# Reading the interface between a minibinder and DNA helicase II

The starting design is a helical minibinder of 64 residues that lays its first helix along DNA 3'-5' helicase II from Thioalkalivibrio nitratireducens, with support from its third helix.

Starting design: DNSRKIIIQIEVLEEIAKDNPGYRQKLKKLKAKAADDPDDDAFDEIKEALRDILAIVYSGEGDR

Target, possibly one domain of the protein: MKPYGWGTVLSNITHQQFANAGPEDSREILLPDHLAIFKGDFAEELDFAAACLRKWQANGVNLQEVAVLYNRYAQGERLARRLQHDGIPHQWLCDSARKKAYDSEADSVALMTLHSSKGLEFERVIVIGIGELDAGDEGRQQSARLLYVGMTRAKRYLVMTSSGAGGFSRVLGDGQDASAGAEHTQAR

A model of the two together, with the target as the first chain:
Amino acid sequence: MKPYGWGTVLSNITHQQFANAGPEDSREILLPDHLAIFKGDFAEELDFAAACLRKWQANGVNLQEVAVLYNRYAQGERLARRLQHDGIPHQWLCDSARKKAYDSEADSVALMTLHSSKGLEFERVIVIGIGELDAGDEGRQQSARLLYVGMTRAKRYLVMTSSGAGGFSRVLGDGQDASAGAEHTQAR
Amino acid sequence: DNSRKIIIQIEVLEEIAKDNPGYRQKLKKLKAKAADDPDDDAFDEIKEALRDILAIVYSGEGDR
């Protein structure tokens, strides 16, 4: 990852979003209409993401409105293989050839890194692998900036998933894994 | 609820601003207010304060 690109992109996107935000944009950034949180192992994160995509398809959502964001190449690879196996239309933007072939008008979900999502917006965003974001001392602050960029790409629906106890899993709280009193709200 | 969403955002921002005690103290106070079931006016104040902190933290300078 390019440290200069990350910092510059984050700063520009964040400033533009808030400096140019009208009342509607500010409300969408701070209080998205829908937030879903899922904790499990990584295979279960992929199950949950695929289920979200299938449910949205069934409800008439055009998948061009959707992005799934990840941080590590291996996560993207497993995600792309899962969607291919399930027959869910997708475009995995992992290299220059695939980016050159990208068709933003296609009814297919875009798969990209948190970094690559800079300057883009989607109605619906799924951020996977939050428990494996780099938590090292020199990397945690930068990883938090990337996570915040991903969270703010979503205009209407944000899904956040994690596995394990590391990374930023603790920020998501206990509402999905523990039975500590989740019942009244959303899924587990 | 709306408080849970704001608290998640604040906790991510605490990591982003970990080297700035002034912003961390402000974020800690905002998190406490958000957790105390604010009314609509208090909630709007929390959102405005959060927006100001976000603009400064992401600029990277804190003096703009």

Binder residues Q9, V12, L13, I16 and L54 gather around target Y148, while binder E15 forms a salt bridge with target R140. All structures and binding outcomes here come from computation, and none has been measured. Each step mutates the incumbent, the best design so far, and is compared with it.

## Q9E + L13W + S59A

Q: Binder Q9 hydrogen-bonds to target Y148 and the I29 backbone, L13 rests on target Y148, and S59 meets target H15. What follows from Q9E + L13W + S59A?

A: The variant is predicted to bind worse, so the starting design stays. No reliable pose emerges to explain why. Glutamate cannot donate hydrogen bonds as glutamine does, and tryptophan may crowd target Y148.

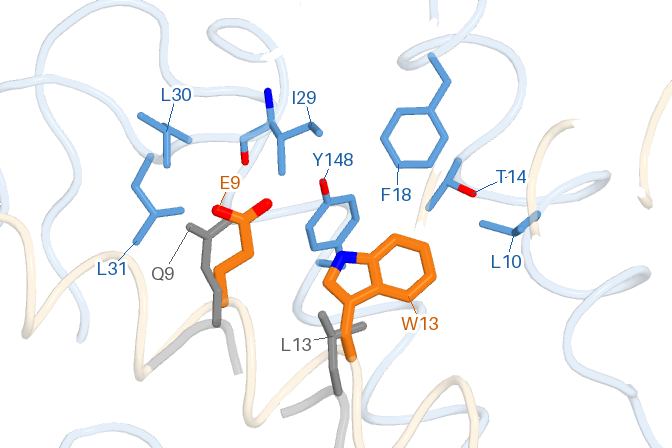
Q9E + L13W near target I29 and Y148, with old side chains gray, new ones orange and target residues blue. The close-ups each come from a single predicted structure, whose polar contacts are dashed; only those that persist from model to model count as bonds in the text.

## L13R + I16A + K18Q

Q: Binder L13 touches target Y148, I16 covers target A144, R145 and Y148, and K18 reaches target D137 and Q141. How does L13R + I16A + K18Q fare?

A: It is predicted to impair binding severely and is dropped. Its placement is uncertain, but adding a charge and cutting isoleucine down to alanine plausibly strips nonpolar cover from target Y148 and its neighbors.

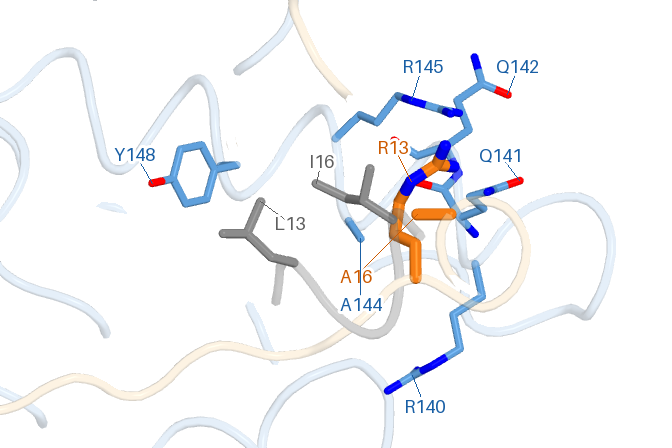
L13R + I16A, laid onto the earlier pose, beside target A144, R145 and Y148.

## I8F + L54K

Q: Binder I8, in helix 1, lies against target V171, and L54, in helix 3, against target Y148. What does I8F + L54K do?

A: The pair is predicted to bind far worse and is discarded. Without a dependable pose, the cause is open. The phenyl ring may be too bulky, though its effect cannot be separated from the lysine's.

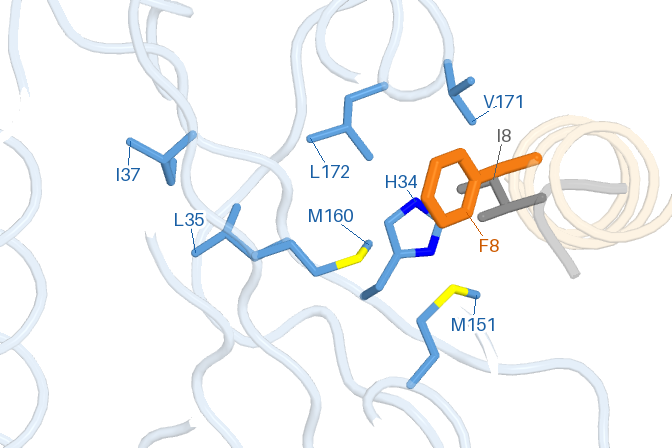
I8F among target M151, V171 and L172.

## Q9L + E11D + L54K

Q: Q9L + E11D + L54K changes the glutamine bonded to target I29 and Y148, the glutamate on target V171 and the leucine on target Y148. Which way does the prediction move?

A: This step is predicted to improve binding and becomes the incumbent. In a shifted pose, binder L9 nestles against target L30, Y148 and M151, D11 keeps target V171, and K54 only grazes the surface. Binder I8 and V12 gain target M151 and L147, respectively. Nonpolar packing probably suits this patch better than glutamine's hydrogen bonds, and K54 is evidently tolerable in this company.

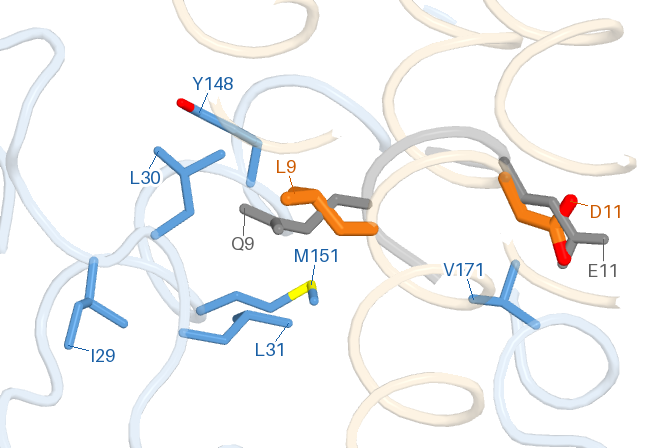
Q9L + E11D with target L30, Y148, M151 and V171.

## K5Y + V12L + F43L

Q: Binder K5 touches target L31 and L35 and bonds to the backbone of P32 and D33. Binder V12 meets target A144, L147 and Y148, while F43 has no lasting contact. What comes of K5Y + V12L + F43L?

A: The combination is predicted to boost binding and is carried forward. The binder resettles with Y5 against target L31, P32, M151 and L158, and L12 additionally reaches target F168. Both larger hydrophobic surfaces may fill the site more completely, though no mutation can take sole credit.

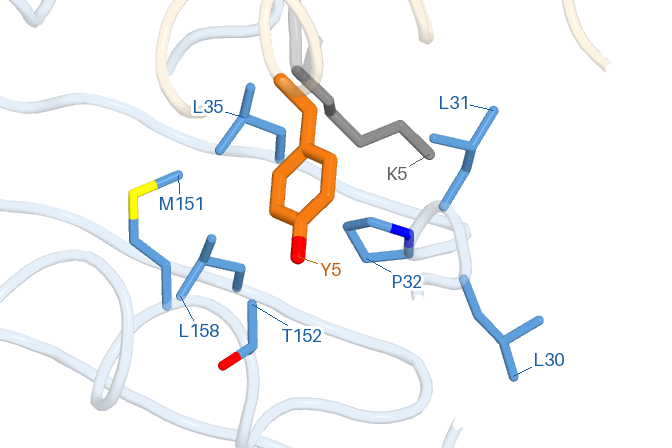
K5Y among target L31, P32, M151 and L158.

## D11P + K18M + K54P

Q: Binder D11 and K18 only brush the target, while K54 touches target Y148 and bonds to the R27 backbone. What about D11P + K18M + K54P?

A: It is predicted to diminish binding sharply, and the incumbent stands. The pose moves, binder M18 leans on target Q141, and neither proline holds a contact. Proline lacks the backbone NH that a helix relies on, so helices 1 and 3 may both be disturbed.

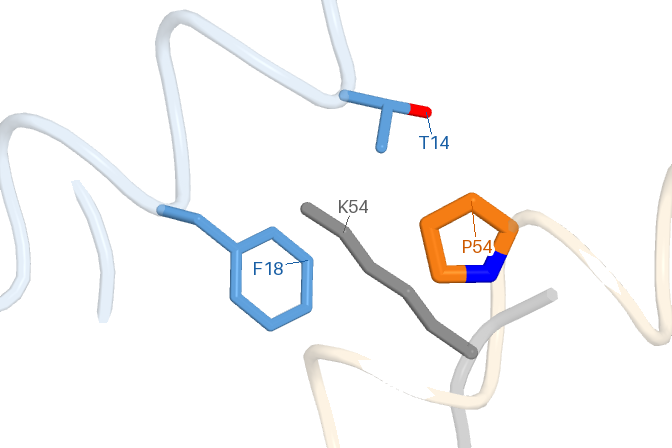
K54P, with the old binder laid onto the new pose, near target T14 and F18.

## N2T + R4N + L12F

Q: Binder N2 touches target L31, R4 meets target L35 and bonds to the L172 backbone, and L12 sits among target A144, L147, Y148 and F168. How does N2T + R4N + L12F compare?

A: It is predicted to bind worse and is set aside. Binder T2 and N4 retain their packing, but the L172 bond disappears. Binder F12 trades target A144 and Y148 for M151, M160 and V171. Asparagine's short reach or the ring's different fit could be responsible.

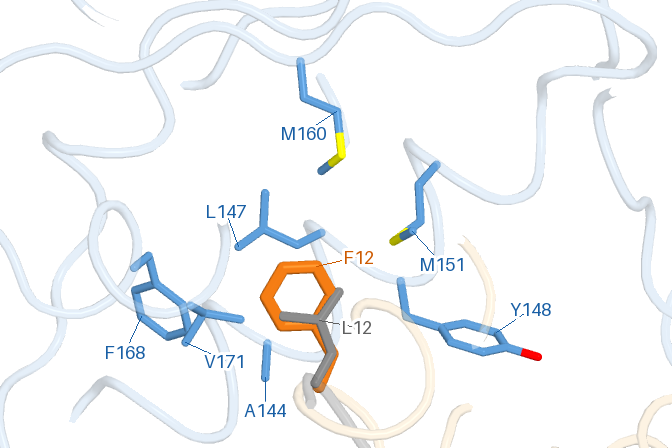
L12F surrounded by target L147, Y148, M151, M160 and F168.

## D1E + K47Q + L50V

Q: Binder D1 skims target H184. In helix 3, K47 rests on target L31 and L50 grazes target I29. What is the effect of D1E + K47Q + L50V?

A: These mutations are predicted to impair binding and are not kept. After a shift in pose, binder Q47 bonds to the target I29 backbone, V50 presses on that residue, and E1 brushes target L35. These contacts do not explain the decline.

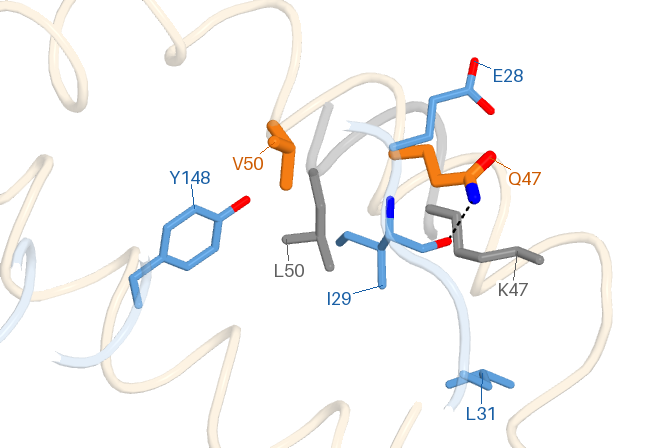
K47Q + L50V beside target I29 and L31.

## Y5D + L50A

Q: Binder Y5 lies among target L31, P32, M151 and L158, and L50 lightly meets target I29. Where does Y5D + L50A lead?

A: The variant is predicted to bind much worse, leaving the incumbent in place. Binder D5 contacts only target L35. As the pose changes, binder N2 and I6 lose target L31, and L9 loses target M151. A short, charged side chain is probably a poor substitute for a ring in this oily patch.

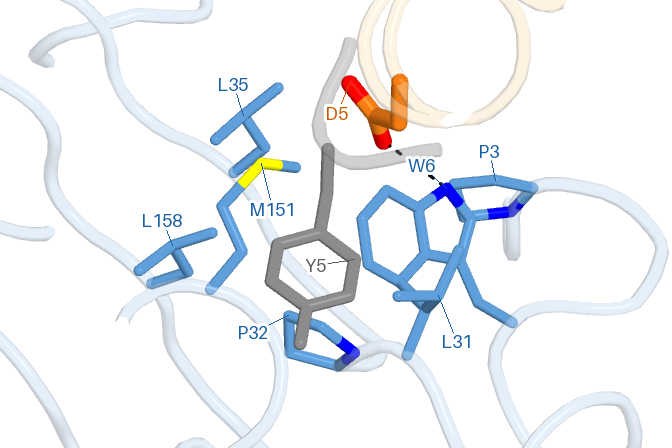
Y5D with target L31, P32, L35, M151 and L158.

## L9A + D19Q

Q: Binder L9 touches target Y148 and M151, and loop residue D19 just reaches target Q141. What happens with L9A + D19Q?

A: The step is predicted to diminish binding and is dropped. Binder A9 keeps target Y148 but loses M151, while Q19 hydrogen-bonds to target Q141. A bond at the rim, where water competes, may not repay lost packing at the center.

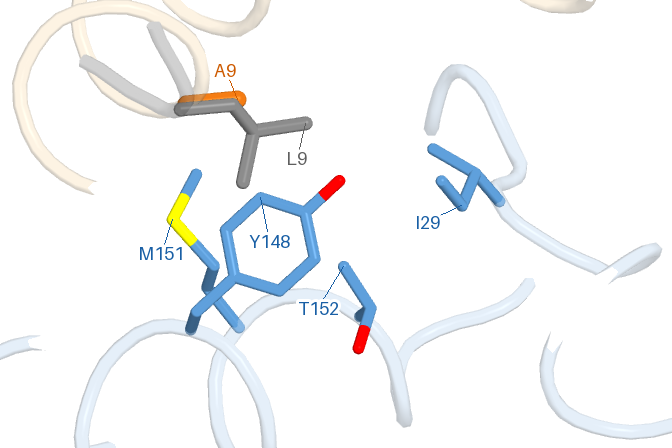
L9A facing target Y148 and M151.

## I7F + L13M + E61D

Q: Binder I7 has no stable partner, L13 rests on target Y148, and E61, near the C terminus, forms a salt bridge with target K118. How does I7F + L13M + E61D do?

A: It is predicted to bind worse, so the incumbent remains. Binder F7 finds no partner either, M13 keeps target Y148, and D61 scarcely reaches target K118. Aspartate is one carbon shorter than glutamate, which may account for the lost bridge and some of the decline.

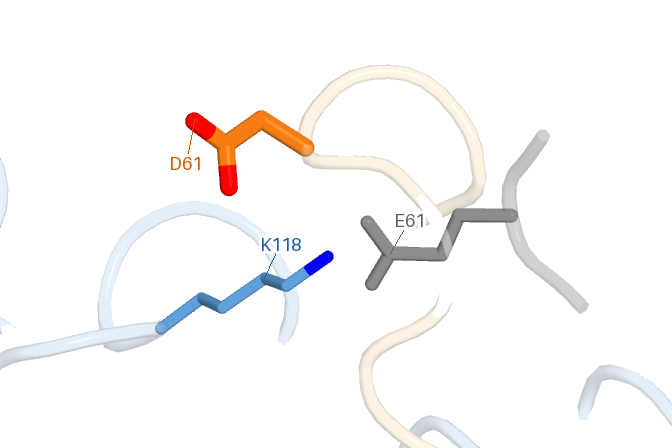
E61D and target K118, with the old binder laid onto the new pose.

## Y5F + A35L + V57I

Q: Binder Y5 contacts target L31, P32, M151 and L158, A35 in helix 2 has no regular contact, and V57 touches target Y148. What does Y5F + A35L + V57I bring?

A: It is predicted to impair binding and is left behind. Binder F5 keeps the same neighbors, while neither L35 nor I57 holds onto the target. The missing hydroxyl or the lost packing at position 57 might matter, but the contacts cannot settle which.

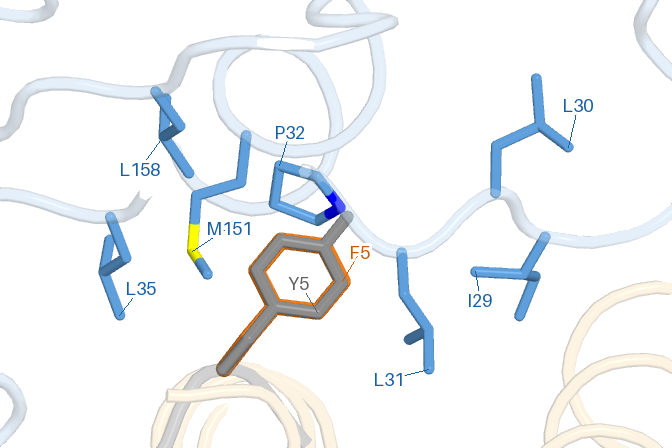
Y5F against target L31, P32, M151 and L158.

## I16V + D36A

Q: Binder I16 lies on target A144 and R145, and its backbone bonds to target Q141. Binder D36, in helix 2, makes no persistent contact. What should we expect from I16V + D36A?

A: The pair is predicted to bind better and takes over as incumbent. Binder V16 preserves those contacts, and A36 stays off the interface. The pose adjusts so that binder Y5 bonds to the target M151 backbone and L9 gains target I29 and T152. Valine may let helix 1 seat more snugly, or alanine may stabilize helix 2.

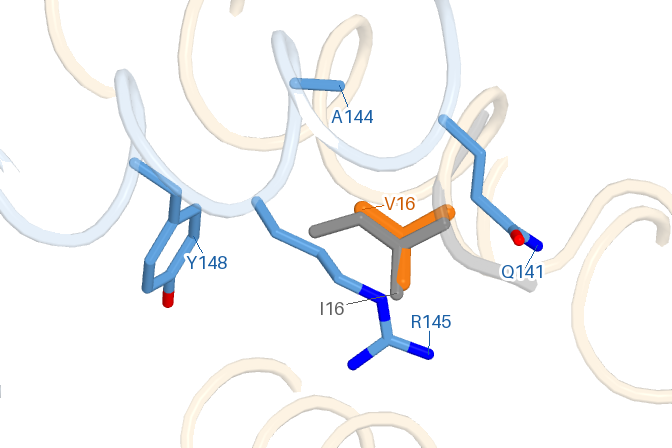
I16V next to target Q141, A144 and R145.

## N2K + K54F + A55F

Q: Binder N2 touches target L31, K54 leans on target Y148, and A55 has no settled partner. How does N2K + K54F + A55F turn out?

A: It is predicted to diminish binding and is not adopted. Binder K2 keeps target L31, F54 adds target V149, and F55 stays unengaged. Although binder E61 gains a salt bridge with target R145, K18 and V57 lose hydrogen bonds to target D137 and R145, respectively. Those losses may outweigh the gains.

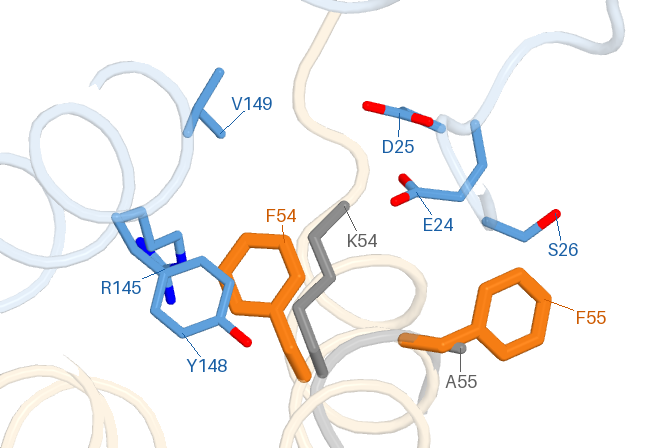
K54F + A55F near target R145, Y148 and V149.

## N2W + I8L + L9V

Q: Binder N2 meets target L31, I8 meets target M151 and L172, and L9 spans target I29, Y148, M151 and T152. What results from N2W + I8L + L9V?

A: The set is predicted to impair binding greatly, and the incumbent holds. In an altered pose, binder W2 keeps target L31 and L8 adds target V171, but V9 retains only target Y148, and Y58 lets go of target R145. Like alanine, valine may be too short for position 9.

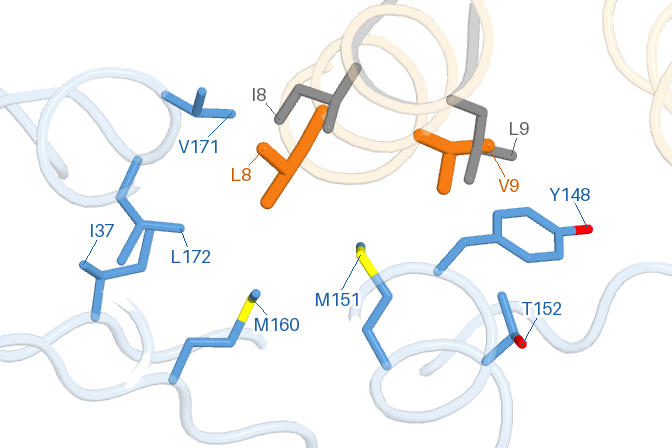
I8L + L9V with target Y148, M151, T152 and L172.

## What the target asks of a binder

The best design carries K5Y + Q9L + E11D + V12L + I16V + D36A + F43L + L54K. It is predicted to bind far better than the starting design, and its interface is modelled with confidence.

Final design: DNSRYIIILIDLLEEVAKDNPGYRQKLKKLKAKAAADPDDDALDEIKEALRDIKAIVYSGEGDR

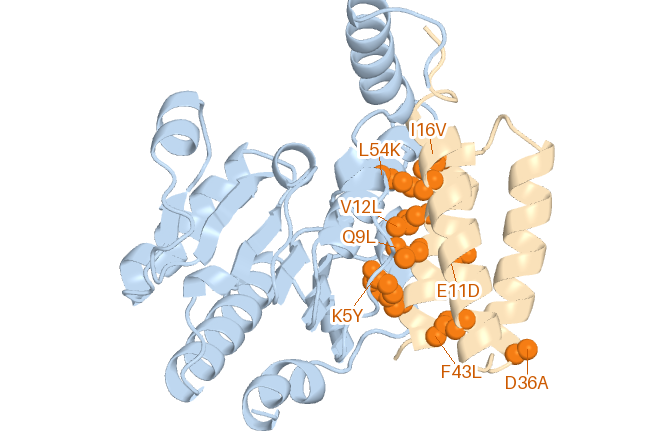
The whole final complex, with the target pale blue, the binder pale orange and side chains that differ from the start as orange spheres.

Because mutations always come in groups here, preferences at single positions are inferences. The predictions favor a closely fitted hydrophobic face on binder helix 1: tyrosine at 5 against target L31, P32, M151 and L158, isoleucine at 8 against M151 and L172, leucine at 9 spanning I29, Y148, M151 and T152, and leucine at 12 reaching from A144 to F168. Binder L13 on target Y148 and the compact V16 on target A144 and R145 complete that face.

Around it, they favor keeping long polar side chains: binder R4 for target D177 and the L172 backbone, E15 for target R140, and K18 for the target D137 backbone. Helix 3 adds support, with binder L43 and K47 on target L31, K54 on target Y148, and V57 and Y58 on target R145.

They disfavor designs with acidic residues at binder positions 5 or 9, short side chains at 9, bulky rings at 8, 12 or 13, or prolines within the contacting helices. Fit appears to matter more than added hydrophobic bulk.